# A helical minibinder against a discoidin domain-containing protein

The target is a discoidin domain-containing protein from Actinomycetes: MGLRNVLGDAALPSAARAAGTYTSGPVANAGLAADVWLMVHVTAVSGTPTLNCSLEESADGSSWSAVPGSSTSQLTAAGNAVAAAAVTKNYVRVTATVAGTTPSVTFRASLLIVPE

The starting design is an 84-residue minibinder: LSERTARELKFMLGLIRTVDRHPGSFEEVVREARRRLRRLARELGISEKRFRQLVRFFRENPEARREFAEGLEEELEAHARALA

A model of the two together, with the target as the first chain:
Amino acid sequence: MGLRNVLGDAALPSAARAAGTYTSGPVANAGLAADVWLMVHVTAVSGTPTLNCSLEESADGSSWSAVPGSSTSQLTAAGNAVAAAAVTKNYVRVTATVAGTTPSVTFRASLLIVPE
Amino acid sequence: LSERTARELKFMLGLIRTVDRHPGSFEEVVREARRRLRRLARELGISEKRFRQLVRFFRENPEARREFAEGLEEELEAHARALA
Repeated sequence: MGLRNVLGDAALPSAARAAGTYTSGPVANAGLAADVWLMVHVTAVSGTPTLNCSLEESADGSSWSAVPGSSTSQLTAAGNAVAAAAVTKNYVRVTATVAGTTPSVTFRASLLIVPE
Repeated sequence: LSERTARELKFMLGLIRTVDRHPGSFEEVVREARRRLRRLARELGISEKRFRQLVRFFRENPEARREFAEGLEEELEAHARALA
């Protein structure tokens, strides 16, 4: 018995990231319907950045589609954002987009998978 | 942003705080968490099985408990500032 837990290792480990889109490696969801919680923690910013994070899901680990309702509140400074959404496919991952004028965001993104 | 999202954040934070503040057997902690959070869990559609799984998870994972509490507190504070 047991709840699957993936919080020990961040899906996107803390790092300073410039403009771009970043994806975590796939995290197995075993094809079960689950609520997946996304936690984003920003420790530093420079420039005038925006950070938007959300979840994607995949049946095969290769073709990815957006998870509806999984977007965090936009972050523009140090702070936290949280989202939760249902995931029904075999894999889930974090996708994070940093944009803005000469942006840098130091952040981590973590997942908690709560199966049914 | 959404009202449902705010309720999810409050539920999770309340659960984590209950686990943190009430040492005891698993069943004792579940009982206390249920007492505090039953209405909110019902509104969110959280089954008793999932509720118990969350209590067990946070009881067994104090580092996750701390990380989530910090993030949830900051997110709820940020939403409160935006509303003021």

The site lies mostly on the target's strands, which present hydrophobic W37, M39, V82, L112 and V114 alongside polar or charged D35, H41, N80 and R108. Target loops add L3, N5, L7 and S73. The binder meets this surface with helices 1, 3 and 4.

All structures and binding outcomes here are computed, not measured. Each round alters the parent sequence, meaning the best design so far, and is judged against it. Changes are always in the binder, and target residues are identified as such.

## Round 1: E8A and L54A

With E8A and L54A, the modelled complex seems more loosely bound, and both are dropped. E8 in helix 1 rests against target W37, and L54 in helix 3 against target V114. Alanine probably reaches these partners less well, but the variant cannot be placed reliably, and neither change is isolated.

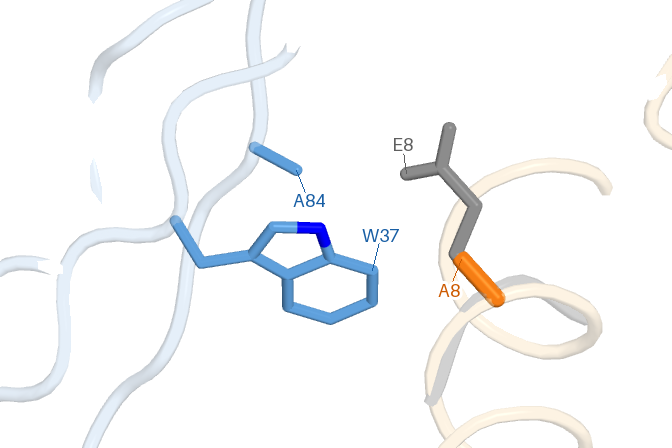
E8A is laid onto the parent's pose near target W37 and A84, with the old side chain gray, the new one orange and target residues blue. These views use one predicted model apiece and draw its polar contacts as dashes; some don't hold up in repeat predictions, and the text doesn't count them.

## Round 2: L9R

If L9R is tested, it is expected to come out about level with the parent sequence, which is retained. L9 in helix 1 contacts target V82. Arginine's placement is uncertain, so the contacts do not explain why a charge is tolerated here.

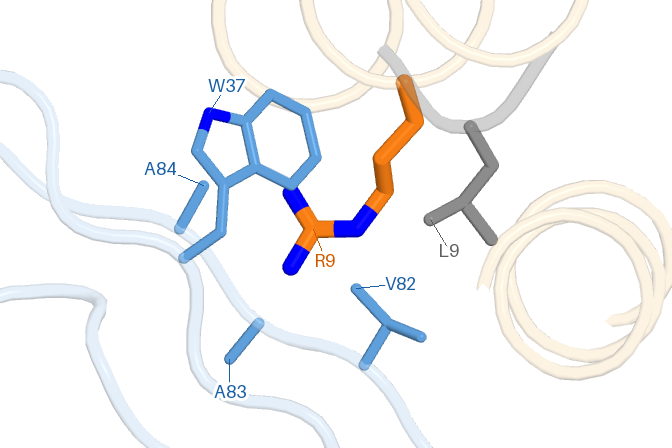
L9R is shown with target W37, V82, A83 and A84.

## Round 3: E67K

E67K is predicted to be unfavorable for binding and is set aside. E67 in helix 4 forms a salt bridge with target R108. Lysine would plausibly turn that attraction into repulsion, though no dependable structure confirms it.

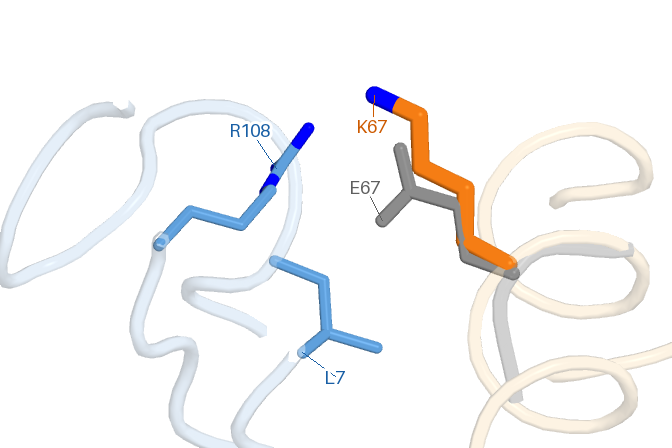
E67K is laid onto the parent's pose beside target L7 and R108.

## Round 4: R50H

Taken on its own, R50H appears to disfavor binding in the model, so arginine stays. R50 in helix 3 lies against target V114 and forms salt bridges with target D35 and E116. Histidine is shorter and mostly neutral, but its contacts are unresolved, leaving the cause open.

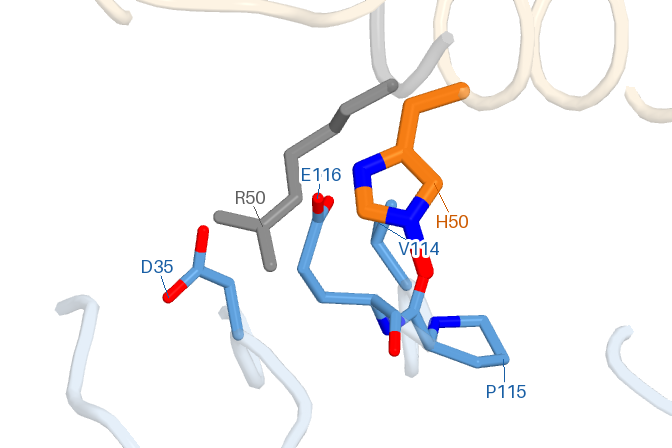
R50H appears among target D35, V114, P115 and E116.

## Round 5: M12Y and F57D

In predicted binding, M12Y with F57D is a step backward from the parent sequence, which stands. M12 in helix 1 touches target W37, while F57 in helix 3 nestles among target L3, N5, L7 and L112. The variant has no trustworthy pose. Burying aspartate among leucines is probably costly, although the bulkier tyrosine may also contribute.

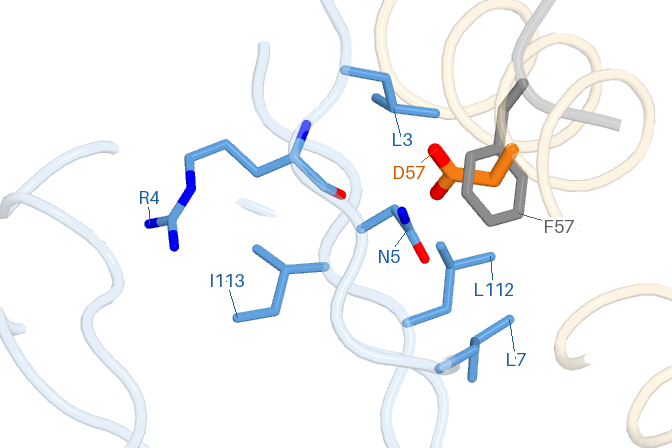
F57D is laid onto the parent's pose among target L3, N5, L7 and L112.

## Round 6: G14A and F68M

With G14A and F68M, the computed complex seems less tightly bound, and neither is kept. G14 in helix 1 has no consistent target contact, whereas F68 in helix 4 sits against target L7, W37, M39 and L112. Losing that broad ring is the likelier cause, but the changes are coupled and the new arrangement is uncertain.

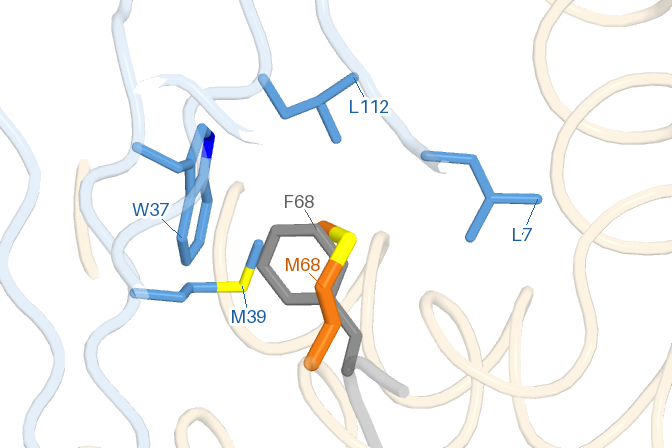
F68M is shown with target L7, W37, M39 and L112.

## Round 7: E8K

If E8K is tested, it is predicted to come out far ahead of the parent sequence. Like glutamate, lysine lies against target W37, but it also forms a salt bridge with target D35. Its hydrocarbon stem presumably suits the indole ring while its positive tip complements the nearby acid. E8K is carried forward.

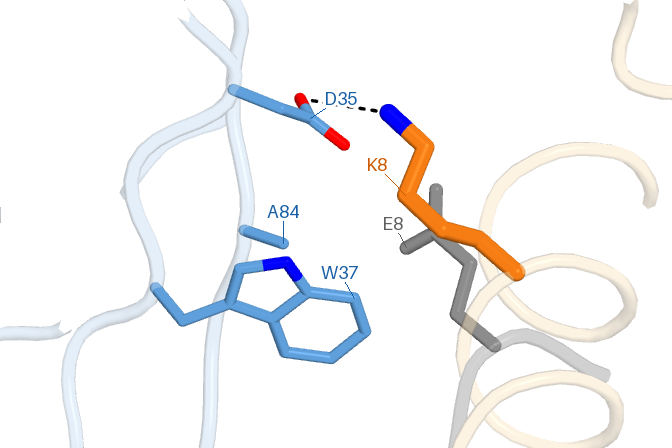
E8K appears beside target D35, W37 and A84.

## Round 8: L72F and E74H

L72F with E74H, both in helix 4, is predicted to be unfavorable for binding and is discarded. Phenylalanine presses on target W37 and V82, which L72 only grazes. Histidine retains E74's hydrogen bond to the backbone of target N80 but loses the other bonding and packing with that residue. Either that loss or the extra bulk at position 72 could be responsible.

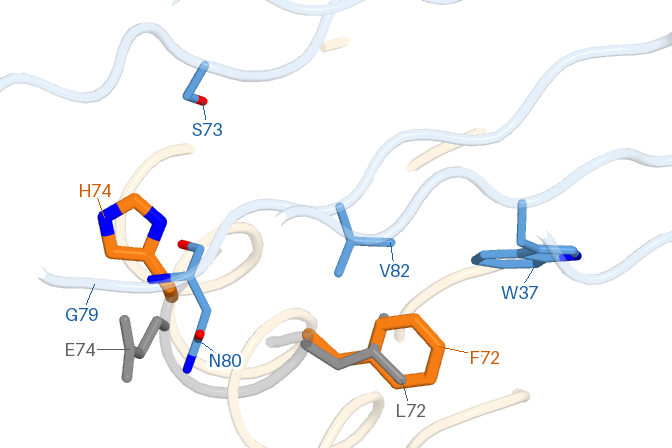
L72F and E74H are shown with target W37, N80 and V82.

## Round 9: R50E and E67V

Taken together, R50E and E67V appear roughly binding-neutral in the model, leaving the parent sequence unchanged. Position 50 still touches target V114 and E116, but loses a hydrogen bond to the backbone of target P115 and brings negative charge near target D35 and E116. Position 67 exchanges its contact with target H41 and salt bridge to target R108 for packing against target M39. That packing, and a new hydrogen bond from binder E70 to target N80, may offset the losses.

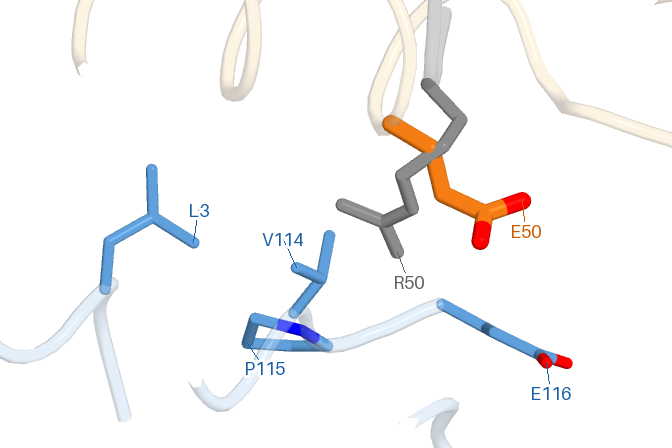
R50E appears with target L3, V114, P115 and E116.

## Round 10: F57Q

In predicted binding, F57Q is a large step backward, and phenylalanine stays. In the parent sequence, its ring contacts target L3, N5 and L112, whereas the variant cannot be positioned with confidence. Together with the aspartate variant, this single change suggests that position 57 needs a hydrophobic side chain.

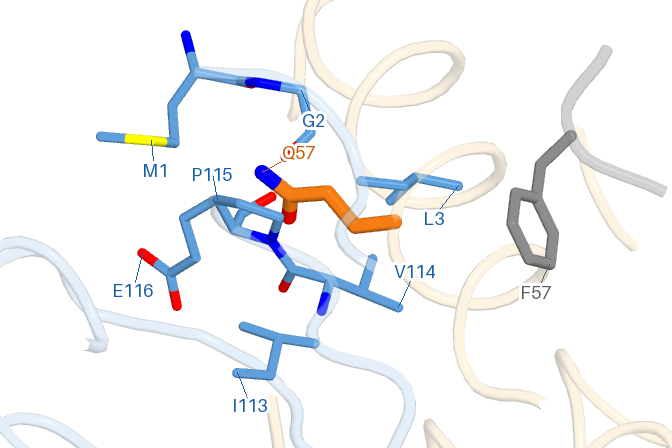
F57Q is laid onto the parent's pose, with target L3, I113 and V114 drawn.

## Round 11: E74F and E75F

With E74F and E75F, the modelled complex seems far more loosely bound, and both are rejected. These helix 4 glutamates form hydrogen bonds with target N80 and S73, respectively. Phenylalanine side chains cannot make such bonds, a plausible explanation, although the new pose is unreliable and each change's share unknown.

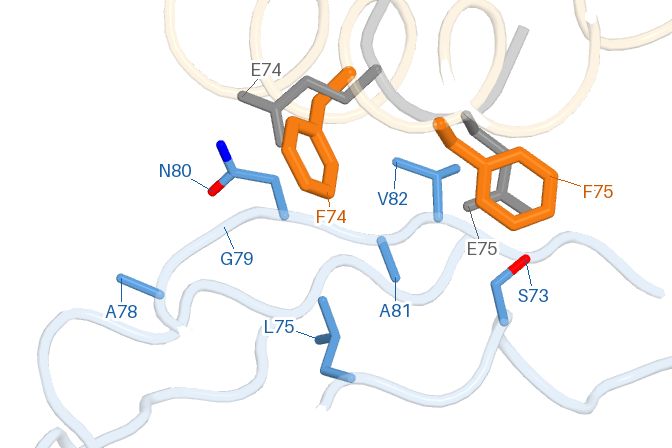
E74F and E75F are laid onto the parent's pose near target S73, N80 and V82.

## Round 12: E74N

If E74N is tested, it is expected to finish far ahead of the parent sequence. Asparagine keeps the hydrogen bond to the backbone of target N80 while giving up glutamate's other contacts there. Meanwhile, binder E70 gains a hydrogen bond to target N80, and binder E75 settles against target S73. A shorter, neutral side chain may let its neighbors fit better. E74N joins E8K in the parent sequence.

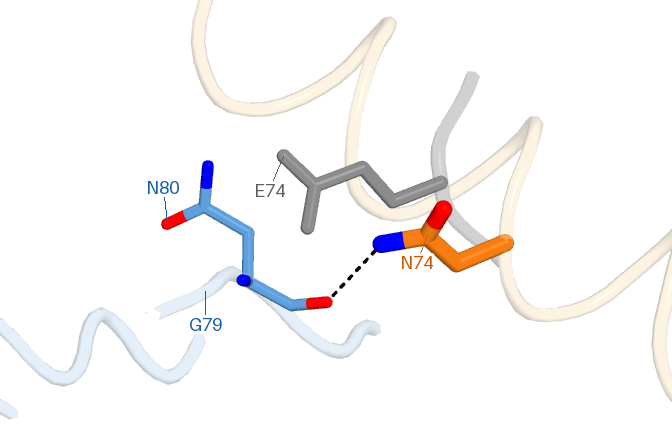
E74N is shown beside target G79 and N80.

## Round 13: L9H and F68I

L9H with F68I is predicted to be strongly unfavorable for binding and is dropped. Histidine preserves L9's contact with target W37. F68 spans target L7, W37, M39, V82 and L112, of which isoleucine reaches only M39. Binder N74 also loses its bond to target N80, and binder E75 its packing with target S73. The missing ring probably matters most, as in round 6, though F68I is not isolated.

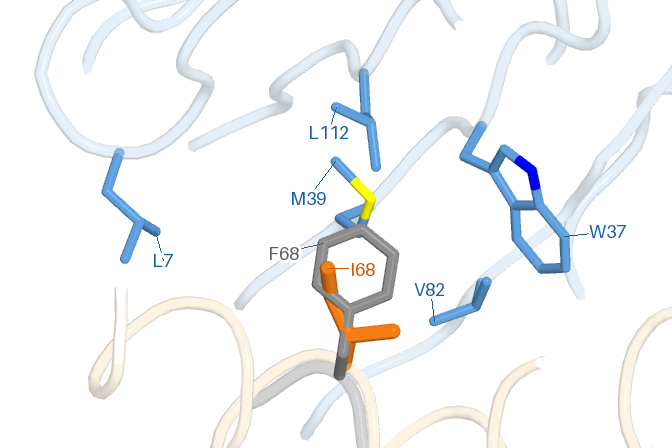
F68I appears among target L7, W37, M39, V82 and L112.

## Round 14: A78Y

Taken on its own, A78Y appears to strongly disfavor binding in the model and is not kept. A78 in helix 4 makes no lasting target contact, and tyrosine merely brushes target S73. These contacts do not explain so large a loss.

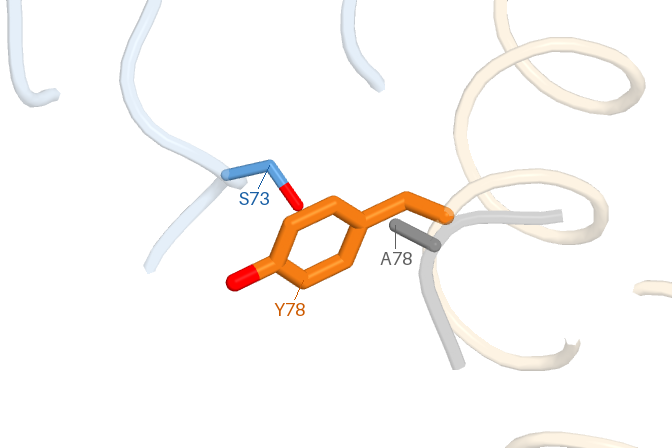
A78Y is shown near target S73.

## Round 15: L9M and R50P

In predicted binding, L9M with R50P is an improvement over the parent sequence. Methionine stays against target W37 and also reaches target A83. Proline gives up arginine's salt bridge to target E116 and only skims target V114 and P115. Binder Q53 gains a hydrogen bond to the backbone of target L3, and binder E67 gains contact with target H41 and N80, while binder E75 loses packing against target S73.

Methionine's flexible reach may help, as may a proline-induced adjustment of helix 3, but their effects cannot be separated. Both are carried forward.

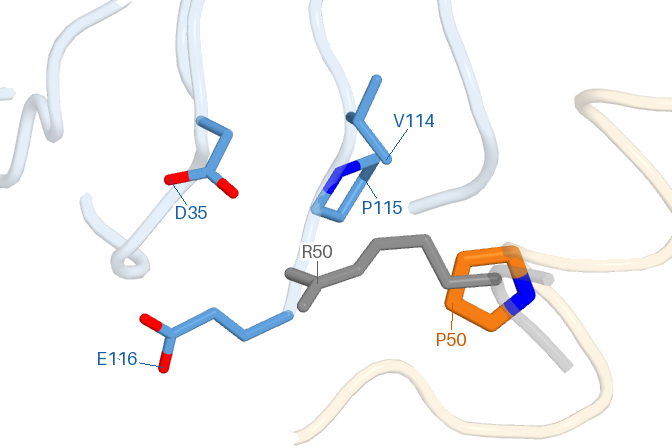
R50P appears with target D35, V114, P115 and E116.

## Round 16: M12S and E70L

With M12S and E70L, the computed complex seems much more loosely bound, and neither is adopted. Serine still meets target W37, though it offers less surface than methionine. Leucine in helix 4 touches target N80 without glutamate's hydrogen bond. Binder L72 and E75 gain contacts, but binder K8 and M9 lose packing with target D35 and A83, respectively, and binder Q53 loses its backbone bond. Either change might unsettle the overall fit.

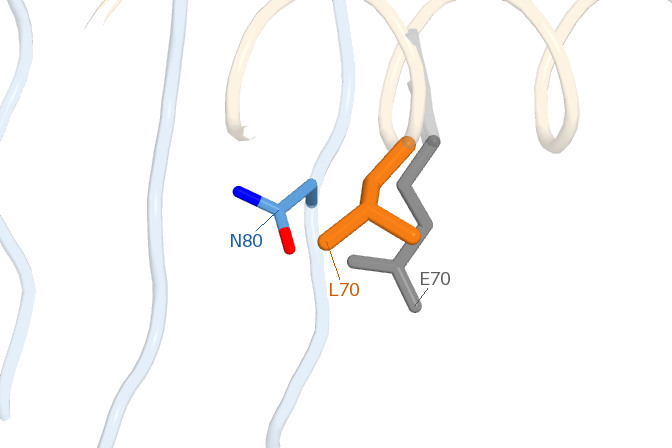
E70L is shown beside target N80.

## Round 17: G71Q and L72I

If G71Q and L72I are tested together, they are expected to fall far behind the parent sequence, which stands. G71 in helix 4 lightly touches target N80, A81 and V82, whereas glutamine presses against target M39, N80 and V82. Position 72 switches from target V82 to W37. Binder E75 gains contact with target V82, but binder M9 loses target A83, and binder E67 loses target M39 and N80. Replacing glycine may wedge the helix out of place, though isoleucine could contribute.

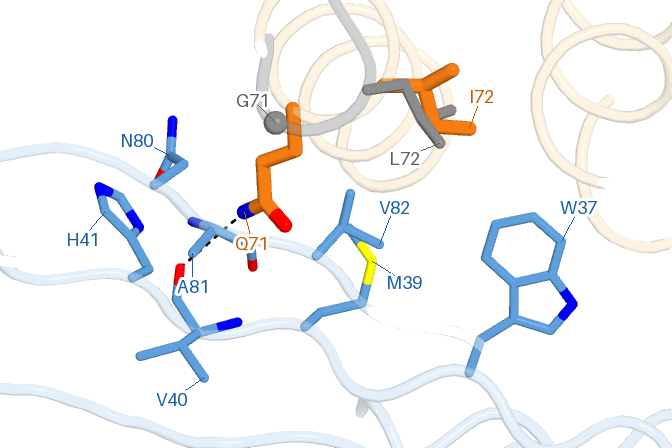
G71Q and L72I appear with target W37, M39, N80 and V82.

## Round 18: Q53F and L54W

Q53F with L54W is predicted to be unfavorable for binding and is set aside. Phenylalanine adds contact with target L112 and V114 but forfeits glutamine's hydrogen bond to the backbone of target L3. Tryptophan keeps target V114 and trades target L3 for W37 and L112. The added hydrophobic contact apparently fails to repay the lost bond or possible crowding along helix 3.

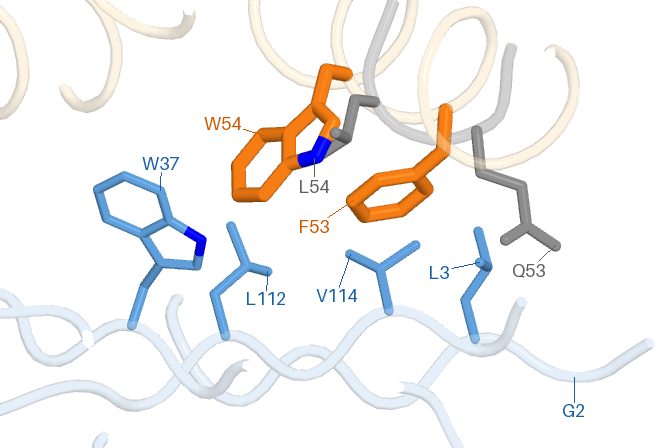
Q53F and L54W are shown with target L3, W37, L112 and V114.

## Round 19: E70Q

Taken on its own, E70Q appears about binding-neutral in the model, so glutamate stays. Glutamine preserves the hydrogen bond to target N80, although the packing there and binder Q53's bond to target L3 disappear. Hydrogen bonding therefore seems more important than charge at position 70.

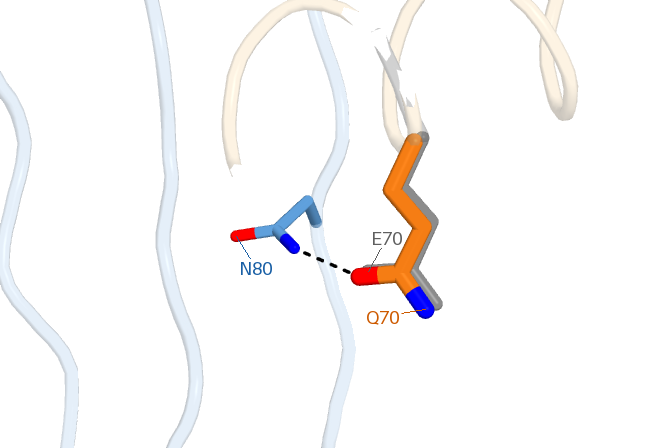
E70Q appears beside target N80.

## What this target wants from a binder

The best design carries E8K, L9M, R50P and E74N, has a confidently modelled interface, and is predicted to bind far better than the start: LSERTARKMKFMLGLIRTVDRHPGSFEEVVREARRRLRRLARELGISEKPFRQLVRFFRENPEARREFAEGLENELEAHARALA

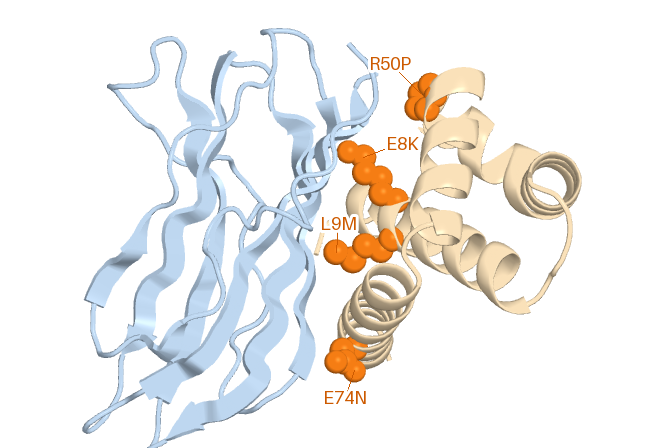
The whole final complex shows the target in pale blue and the binder in pale orange, with side chains that differ from the start as orange spheres.

The predictions favor a hydrophobic center built on aromatic rings at binder positions 57 and 68, with the most direct evidence for F57. Around them, binder M9 and M12 cover target W37, binder L54 meets target L3 and V114, and binder L72 meets target V82.

At the rim, they favor lysine at position 8 facing target D35, and hydrogen-bonding side chains at positions 53, 70 and 75 facing target L3, N80 and S73, respectively. Short, neutral asparagine suits position 74, perhaps indirectly, since it holds no steady contact in the final complex. Glutamate at position 67 complements target R108, although valine is tolerated alongside R50E. Position 50 can do without a salt bridge, at least when proline accompanies M9.

The predictions argue against polar replacements for F57, nonaromatic replacements for F68, lysine opposite target R108 and tyrosine at position 78. Paired changes also caution against added bulk at positions 53, 54, 71, 72, 74 and 75. On this surface, a larger side chain can touch more of the target while the design's predicted binding falls.